# Shaping a minibinder against a DUF1330 protein

The target is a DUF1330 domain-containing protein from Mesorhizobium, and the sequence shown may be just one domain of it.

Target sequence: MSKKGYWMVMLTVTDPEGYQRYRDAIGDAVSSFGGRYLVRGGQVTNPEGSEFDRQVVVEFDSYETALSCYRSPAYQTALQNRLAASTGHFAIVEGA

The binder is a helical miniprotein of 93 residues.

Starting sequence: SKDYFADPEFKKLLDKLLDVVTDAASKMPDPKDILSFLEAVENFGSFKNLTKQQVIRILKSLIMFAEYLEIDSKEVAEELIKILKEMIDVVNQ

Computed backbone of the complex, before any changes:
């Protein structure tokens, strides 16, 4: 009926302790916006040469909800730990 | 790799950013969100060994956070965004 929203992430952790601080801090924010992890660092094969070894997909009820979670003060405060502890790409995408 | 926090021009802008945030927080009836922004800026200043790309990504995320603060004060948010953009310009010199 309504299209879902997604966080789509491909990254490499460069500072495991910093990344863990991010993970510890965002759980309540993601949960409070109804985010559901569909992929969370599972086994990966990169057949076209990507070096990113951790993928995350979070599903939200809508694109706007996914965007609002990302923009929330709680997420934004914690986000700096991820940006300082990893390299990669983060996209907010509307589903089909 | 360059320590952008030791760059005098960058440090001056960071100090200006902190001053604007602190002043705004003292004047707001509900300073929760601006204080969260202050915490984010302080955390940014504490990181070591950031690459140029990481610094720019963090500054861009702070711009998005500052845009959220338009709810509390458009004038404050616009001033914060201006300073953050100047900081990106310094990094890209």
């Amino acid at each position: 009926m309504s299209k879902k929203g997604y966080w789509m992430v491909m990254l490499t952790v460069t500072d495991p302790e910093g990344y863990q601080r991010y993970r510890d801090a965002i759980g309540d924010a993601v949960s409070s916006f109804g985010g559901r992890y569909l992929v969370r660092g599972g086994q990966v094969t990169n057949p076209e040469g990507s070096e990113f070894d951790r993928q995350v997909v979070v599903e939200f009820d809508s694109y706007e909800t996914a965007l609002s979670c990302y923009r929330s003060p709680a997420y934004q405060t914690a986000l700096q730990n991820r940006l300082a502890a990893s390299t990669g790409h983060f996209a907010i995408v509307e589903g089909a | 790799s360059k320590d952008y926090f030791a760059d005098p021009e960058f440090k001056k802008l960071l100090d200006k950013l902190l001053d604007v945030v602190t002043d705004a927080a003292s004047k707001m009836p509900d300073p929760k969100d601006i204080l969260s922004f202050l915490e984010a800026v302080e955390n940014f200043g504490s990181f070591k060994n950031l690459t140029k790309q990481q610094v720019i990504r963090i500054l861009k995320s702070l711009i998005m956070f500052a845009e959220y603060l338009e709810i509390d004060s458009k004038e404050v948010a616009e001033e914060l965004i201006k300073i953050l953009k100047e900081m990106i310009d310094v990094v890209n010199q």

The site is mainly a helical stretch of the target, from Tyr70 to Ala85, followed by a strand at Ser86 to Gly88. The binder meets it with helices 2 and 3 and the loop between them. Every structure and binding outcome here comes from computational prediction, and none has been measured.

Each round mutates the best design so far, called the incumbent. Mutated residues always belong to the binder.

## Along the target's helical face

Q: In round 1, what is the binding outcome of Arg57 to Asn with Phe65 to Asp? Arg57 rests on target Leu83, near the like charge of target Arg82, and Phe65 covers target Pro73 and Gln76.

A: A predicted reduction, so the starting design stays. The variant cannot be placed reliably on the target. Trading an aromatic ring for a carboxylate may cost more than easing the charge repulsion gains.

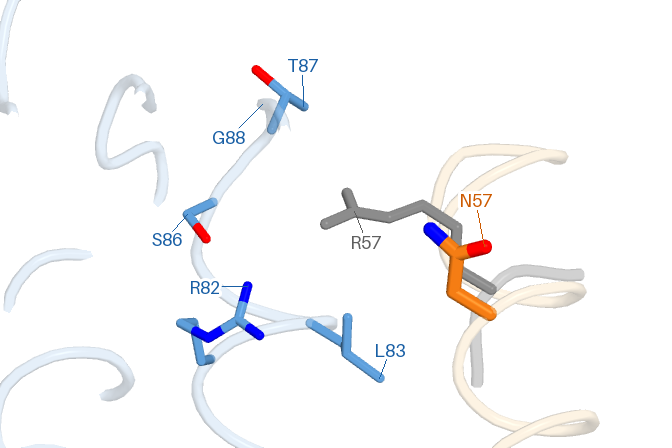
Arg57 to Asn near target Arg82, Leu83 and Gly88, with the old side chain gray, the new one orange and target residues blue. The close-ups each come from a single predicted structure, whose polar contacts are dashed; some don't hold up in repeat predictions, and the text doesn't count them.

Q: Is binding preserved with Leu14 to Tyr, Asn43 to Ile and Tyr68 to Met? Leu14 has no lasting target contact, Asn43 grazes target Thr77 and Gln80, and Tyr68 lies against target Pro73.

A: Preserved and improved, by prediction, and all three mutations carry forward. Ile43 settles on target Gln80, Met68 reaches target Arg71, and binder Ser36 gains a backbone hydrogen bond with target Thr77. Better nonpolar packing is a plausible cause, though no single mutation can claim it.

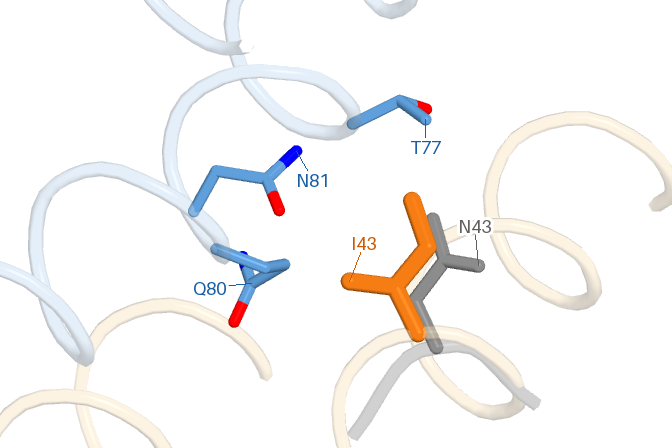
Asn43 to Ile beside target Thr77, Gln80 and Asn81.

Q: Would Ala40 to His with Met68 to Glu make the binder better? Ala40, in helix 2, sits against target Thr77 and Gln80, and Met68, in helix 3, against target Arg71.

A: Probably not; it looks far worse in the prediction, and no dependable bound arrangement emerges. Glutamate could in principle pair with arginine, so suspicion leans toward histidine crowding a space that fits alanine.

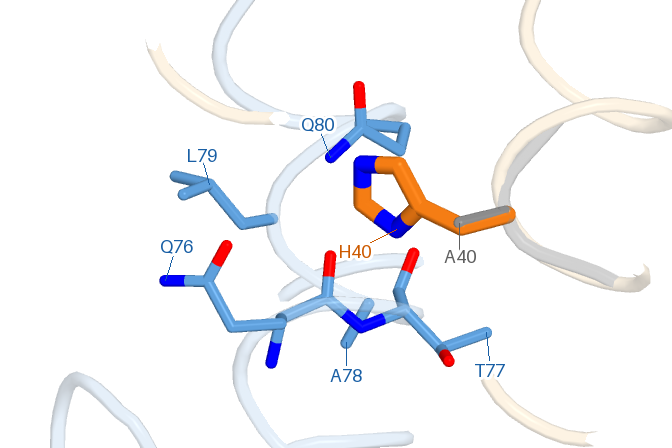
Ala40 to His, overlaid on the earlier design's pose, with target Gln76 through Gln80.

Q: If you try Glu39 to Ala and Phe47 to Gln, what do you anticipate? Glu39, in helix 2, touches target Thr77, while Phe47 reaches from the loop to target Gln80 and Ala84.

A: A computed improvement, and both join the incumbent. Ala39 only brushes target Thr77, which binder Ile43 now contacts, and Gln47 keeps hold of target Ala84. The smaller side chains may let helix 2 seat more comfortably.

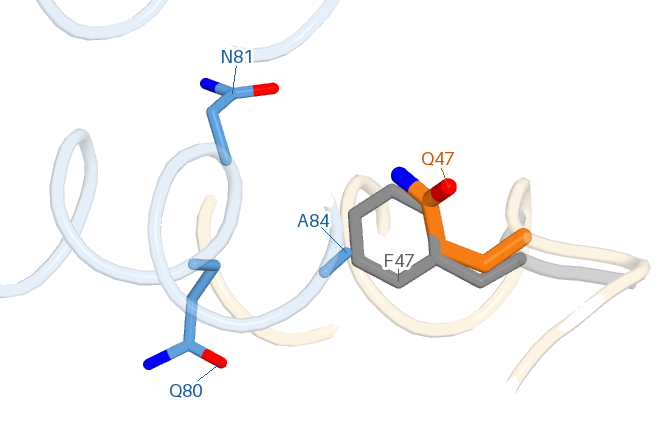
Phe47 to Gln beside target Gln80, Asn81 and Ala84.

## Around target Tyr70 and Gln80

Q: What happens to binding with Lys2 to Arg and Met64 to Phe? Lys2 has no regular partner on the target, and Met64, in helix 3, leans on target Tyr70.

A: No meaningful shift is predicted, and the incumbent stays. Phe64 spreads across target Tyr70, Arg71 and Gln76, but touching more of the target brings no evident benefit here.

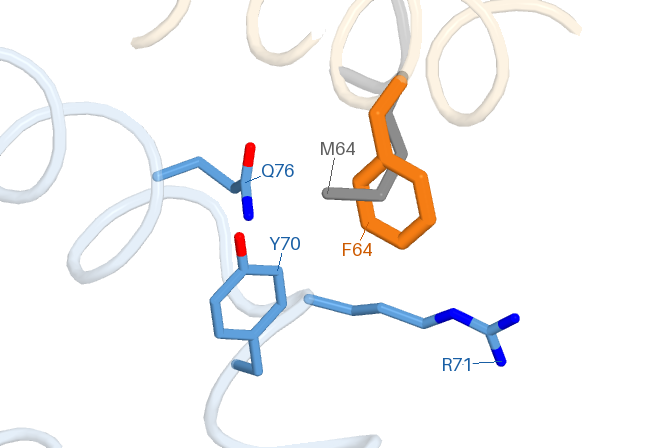
Met64 to Phe against target Tyr70, Arg71 and Gln76.

Q: Is binding preserved with Gln47 to Met and Ser61 to Arg? Gln47 touches target Ala84, and Ser61, in helix 3, hydrogen-bonds to target Gln80.

A: No, predicted binding falls sharply. Met47 contacts target Gln80 and Ala84, while Arg61 gives up the hydrogen bond and lies along target Leu79 and Leu83. Binder Ile43 loses target Thr77 and Gln80, which suggests that the long arginine disturbs the fit in the middle of the interface.

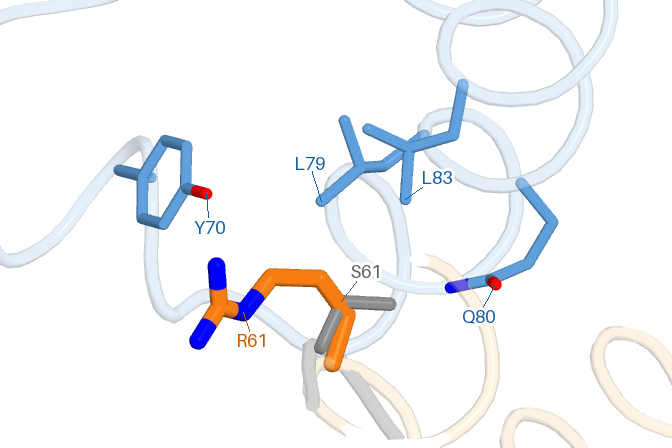
Ser61 to Arg among target Tyr70, Leu79, Gln80 and Leu83.

Q: Would Ile43 to Gln with Leu50 to Phe make the binder better? Ile43 nestles among target Thr77, Gln80 and Asn81, and Leu50, in the loop, meets target Ala84.

A: Probably not; modelled binding is much worse, with no trustworthy placement. A polar amide at 43 may pack poorly, or the ring at 50 may be too bulky. This round cannot separate the two.

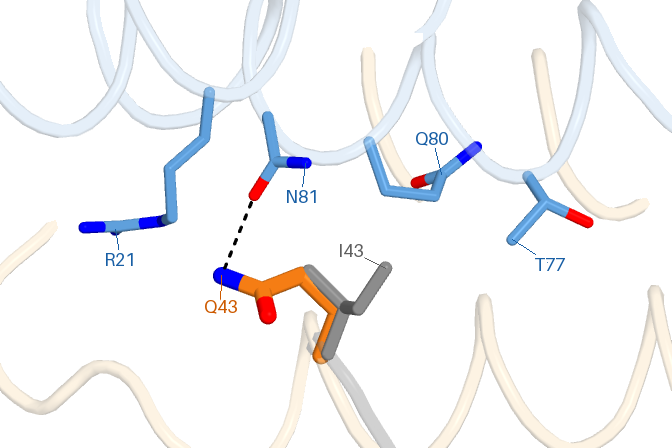
Ile43 to Gln with target Arg21, Thr77, Gln80 and Asn81.

Q: What would you anticipate from Asp33 to Ser and Met64 to Ile? Asp33, in helix 2, skims target Pro73, and Met64 rests on target Tyr70.

A: A predicted decline. Ser33 still skims the proline, but Ile64 keeps no stable contact with the target. Isoleucine branches close to the backbone and probably lacks the reach of methionine.

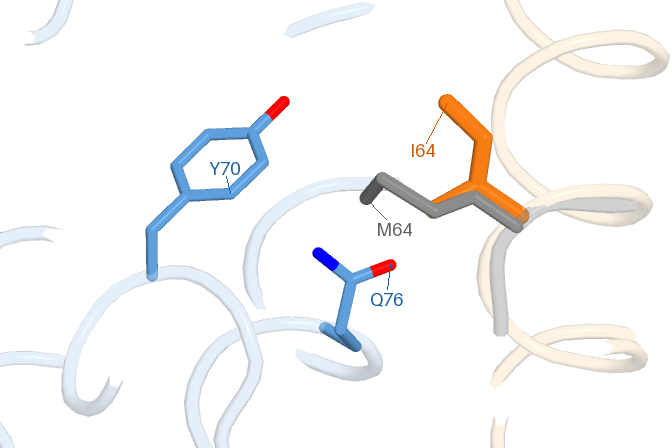
Met64 to Ile near target Tyr70 and Gln76.

Q: What is the binding outcome of Lys60 to Gln with Met64 to Phe? Both sit in helix 3, where Lys60 makes no persistent target contact and Met64 touches target Tyr70.

A: No real shift in the prediction, so neither is kept. Gln60 stays unengaged, and Phe64 again meets target Tyr70, Arg71 and Gln76. The ring seems an even trade for methionine.

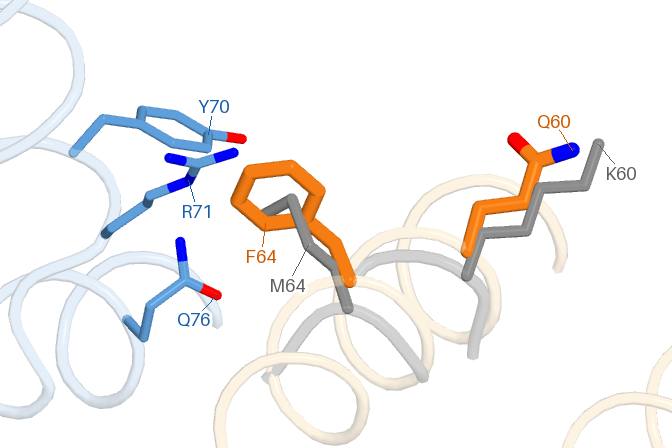
Met64 to Phe and Lys60 to Gln, with target Tyr70, Arg71 and Gln76.

Q: Does binding hold up with Lys2 to Arg, Met64 to Phe and, in helix 4, Met87 to Leu? Of the three, only Met64 consistently touches the target, at Tyr70.

A: Yes, it is predicted to be essentially preserved, and the incumbent stands. Phe64 lies on target Tyr70 and Arg71, while Arg2 and Leu87 find no partner. This is round 5 plus Leu87, so that addition appears neutral.

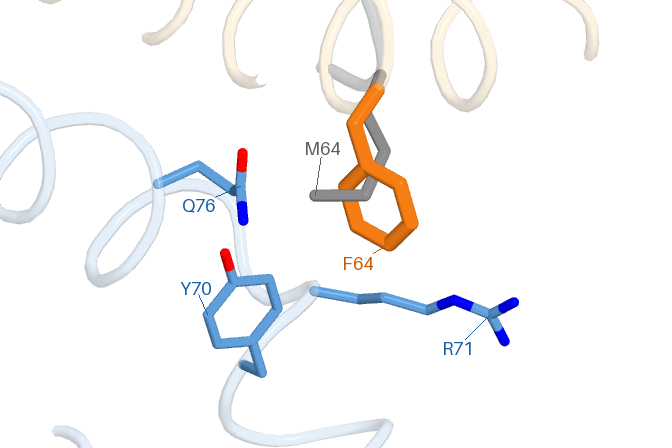
Met64 to Phe beside target Tyr70, Arg71 and Gln76.

Q: Would Gln54 to Gly with Met64 to Tyr improve the binder? Gln54, early in helix 3, hydrogen-bonds to the backbone of target Ala84, and Met64 meets target Tyr70.

A: Probably not; the computed result is far worse. Tyr64 contacts target Tyr70, Arg71 and Gln76 and even hydrogen-bonds to the arginine. But Gly54 loses its hold, and binder Ile43 slips off target Thr77. Since a ring is tolerated at 64, glycine is the likelier culprit: it removes an anchor and tends to loosen helices.

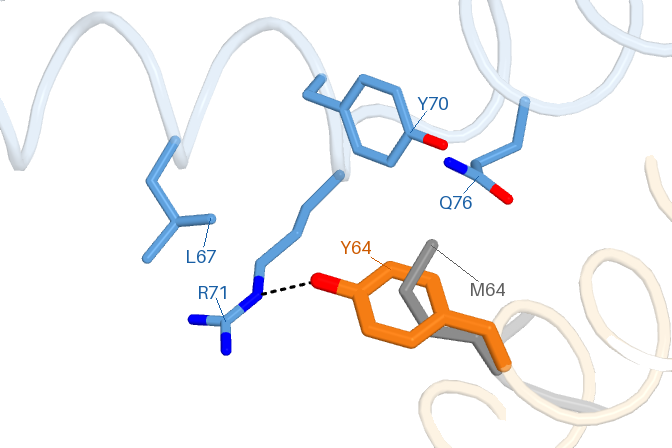
Met64 to Tyr with target Leu67, Tyr70, Arg71 and Gln76.

## The patch from target Thr77 to Ala84

Q: If you try Ser26 to Lys and Ile43 to Asn, what do you expect? Ser26, in helix 1, has no lasting target contact, while Ile43 fits against target Thr77, Gln80 and Asn81.

A: A steep decline in predicted binding. Lys26 remains unengaged. Asn43 hydrogen-bonds to target Asn81 but gives up the packing, and that bond seems poor compensation. Even polar target residues offer carbon surfaces that a hydrophobic side chain can cover.

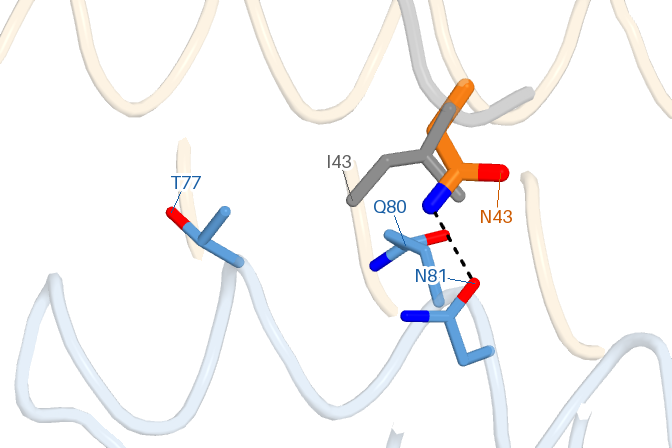
Ile43 to Asn beside target Thr77, Gln80 and Asn81.

Q: What is the outcome of Ile43 to Phe, Ile58 to Val and Phe65 to Met together? Ile43 touches target Thr77, Gln80 and Asn81; in helix 3, Ile58 covers target Leu83 and Ala84, and Phe65 covers target Pro73 and Gln76.

A: A large predicted reduction. Phe43 loses target Thr77, Val58 loses target Ala84, and Met65 loses target Pro73. The bond from binder Ser36 goes too. All three replacements are hydrophobic, so the trouble is probably shape.

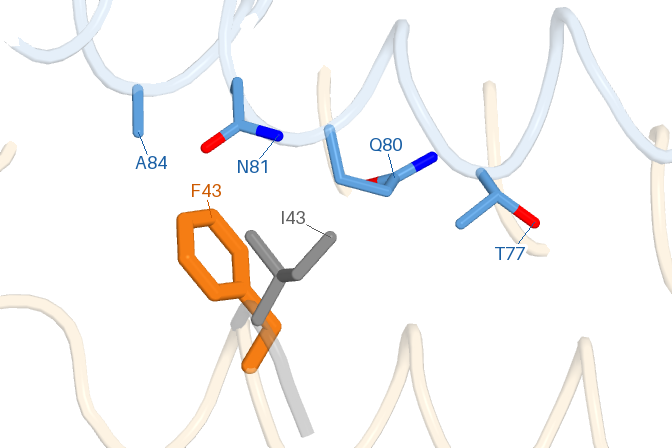
Ile43 to Phe with target Thr77, Gln80, Asn81 and Ala84.

Q: Is binding preserved with Ile58 to Gly and Leu62 to Ser? Ile58 lies on target Leu83 and Ala84, and Leu62, a helical turn away, on target Gln80.

A: No, modelled binding is reduced. Both new residues hydrogen-bond to target Gln80, Gly58 through its backbone, while binder Ser61 loses its own bond there. The new polar contacts apparently do not repay the lost packing.

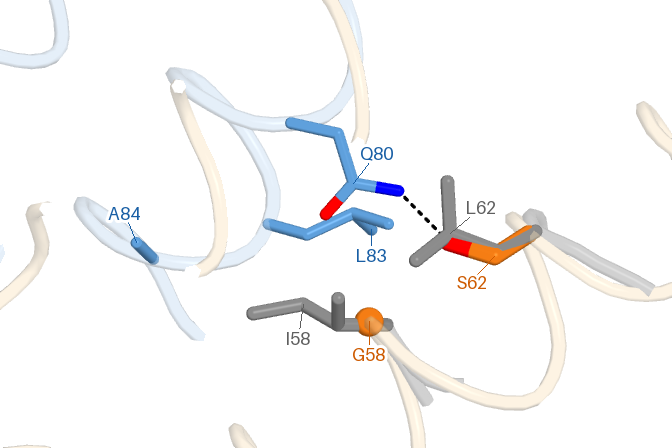
Ile58 to Gly and Leu62 to Ser, with target Gln80, Leu83 and Ala84.

## The rims and centre of the site

Q: Would Phe37 to Leu with Met68 to Asp make the binder better? Phe37, in helix 2, has no settled target contact, and Met68 rests against target Arg71.

A: Probably not; predicted binding looks unchanged, and neither is kept. Asp68 forms a salt bridge with target Arg71, and Leu37 grazes target Thr77 as binder Ile43 leaves it. The effects may cancel, or the charge pair may gain little in competition with water.

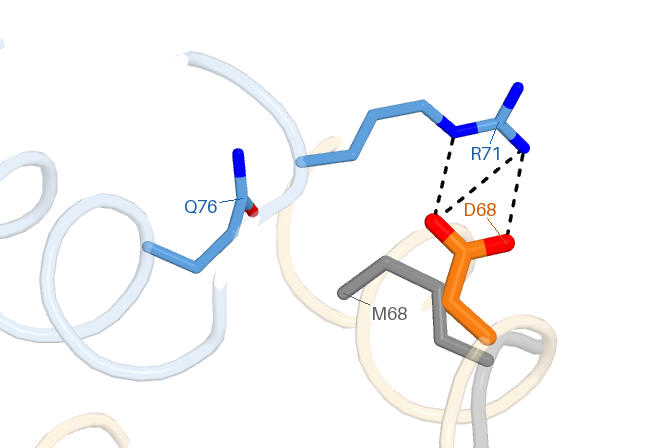
Met68 to Asp near target Arg71 and Gln76.

Q: What do you anticipate from Tyr14 to Leu and Ile43 to Leu? Tyr14, in helix 1, has no regular target partner, while Ile43 spans target Thr77, Gln80 and Asn81.

A: A large computed decline. Leu14 is likewise unengaged, and Leu43 retains only target Gln80. Leucine matches isoleucine in size but branches farther out, which may spoil the fit. An effect of position 14 on the binder's own fold cannot be excluded.

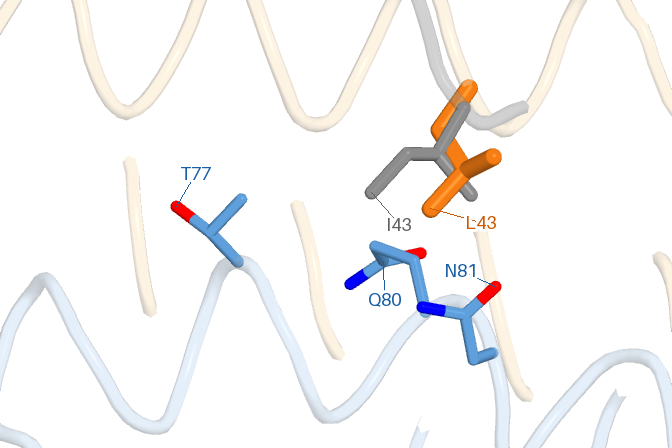
Ile43 to Leu beside target Thr77, Gln80 and Asn81.

Q: What is the binding outcome of Leu35 to Pro with Met64 to Phe? Leu35, early in helix 2, makes no sustained target contact, and Met64 leans on target Tyr70.

A: A predicted improvement, and both enter the incumbent. Phe64 covers target Tyr70 and Arg71, while Pro35 does not engage the target. Phe64 brings no gain in earlier rounds, which points to proline or the combination. The contacts do not explain it; perhaps proline steadies the start of the helix.

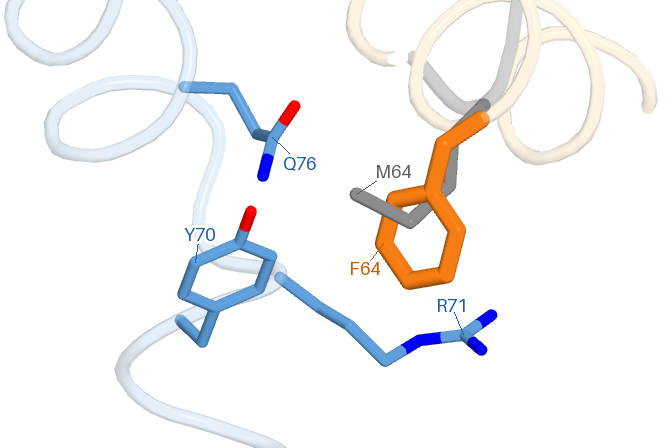
Met64 to Phe with target Tyr70, Arg71 and Gln76.

Q: Is binding preserved with Gln54 to Val and Phe65 to Thr? Gln54 now hydrogen-bonds to the backbone of target Ala84 and Ser86, and Phe65 lies on target Gln76.

A: No, it is predicted to be greatly reduced, and the bound arrangement becomes uncertain. Valine's side chain cannot form hydrogen bonds, and threonine offers much less surface than a ring. Either loss could be responsible.

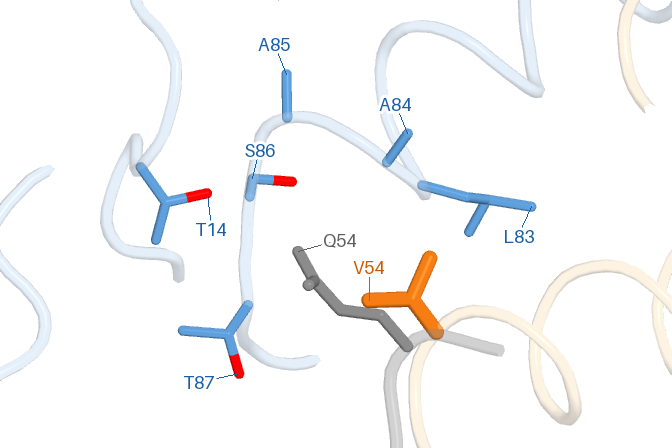
Gln54 to Val with target Thr14 and Leu83 through Thr87.

Q: Would Asp33 to Gln with Leu50 to Tyr make the binder better? Asp33 now sits against target Pro73, and Leu50 against target Ala84.

A: Probably not; it looks worse in the prediction, and the incumbent stays. Both new residues keep those partners, but binder Ile43 loses target Asn81, binder Gln54 loses its bond to target Ser86, and binder Ile58 loses target Ala84. Binder Arg57 gains a bond to the backbone of target Ser86. The bulkier tyrosine may be nudging its neighbours out of place.

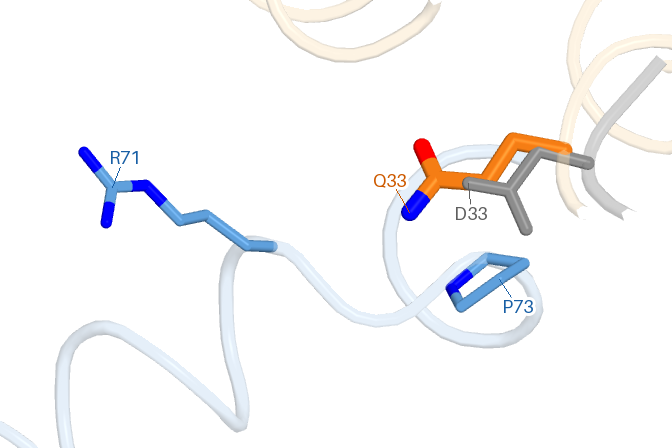
Asp33 to Gln near target Arg71 and Pro73.

## The whole interface

The best design overall comes from round 17 and is predicted to bind far better than the start. It carries Leu14 to Tyr, Leu35 to Pro, Glu39 to Ala, Asn43 to Ile, Phe47 to Gln, Met64 to Phe and Tyr68 to Met, and its interface is modelled with confidence.

Final sequence: SKDYFADPEFKKLYDKLLDVVTDAASKMPDPKDIPSFLAAVEIFGSQKNLTKQQVIRILKSLIFFAEMLEIDSKEVAEELIKILKEMIDVVNQ

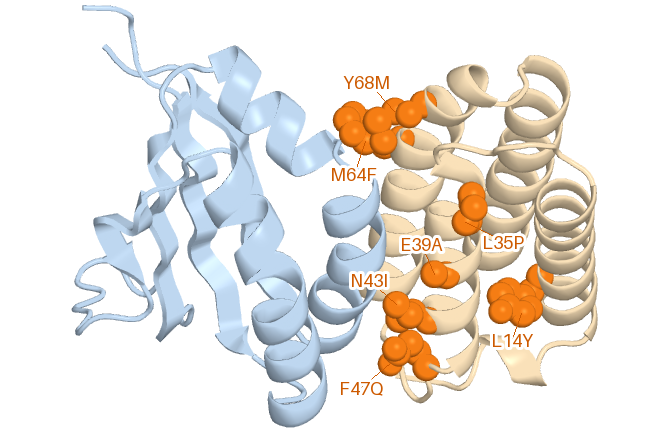
The final complex, with the target pale blue, the binder pale orange and side chains that differ from the start as orange spheres.

What, then, does this target want? Because the mutations come in groups, each preference is an inference. At the centre, the predictions favor a close fit around target Gln80: a small Ala40, a hydrophobic Leu62, a compact hydrogen-bonding Ser61 and, above all, Ile43, which also covers target Thr77 and Asn81. Every variant that replaces this isoleucine, whether with Gln, Asn, Phe or Leu, is predicted to be far worse.

Toward target Leu83 and Ala84, they favor aliphatic packing from binder Ile58 and Leu50, with Gln47 alongside and the amide of binder Gln54 bonding to the target backbone. Toward target Tyr70, Arg71 and Gln76, they favor an aromatic Phe65 in the binder and a side chain with reach at 64, such as Phe or Met. Binder position 68 appears to accept either Met or Asp against target Arg71. Binder Tyr14, Pro35 and Ala39 each accompany a predicted gain with little or no target contact.

The predictions argue against bulk at binder positions 40 and 61, aromatic rings at 50, and shortened side chains at 54, 58, 62 and 65. They also argue against giving up well-fitted nonpolar packing for a new hydrogen bond.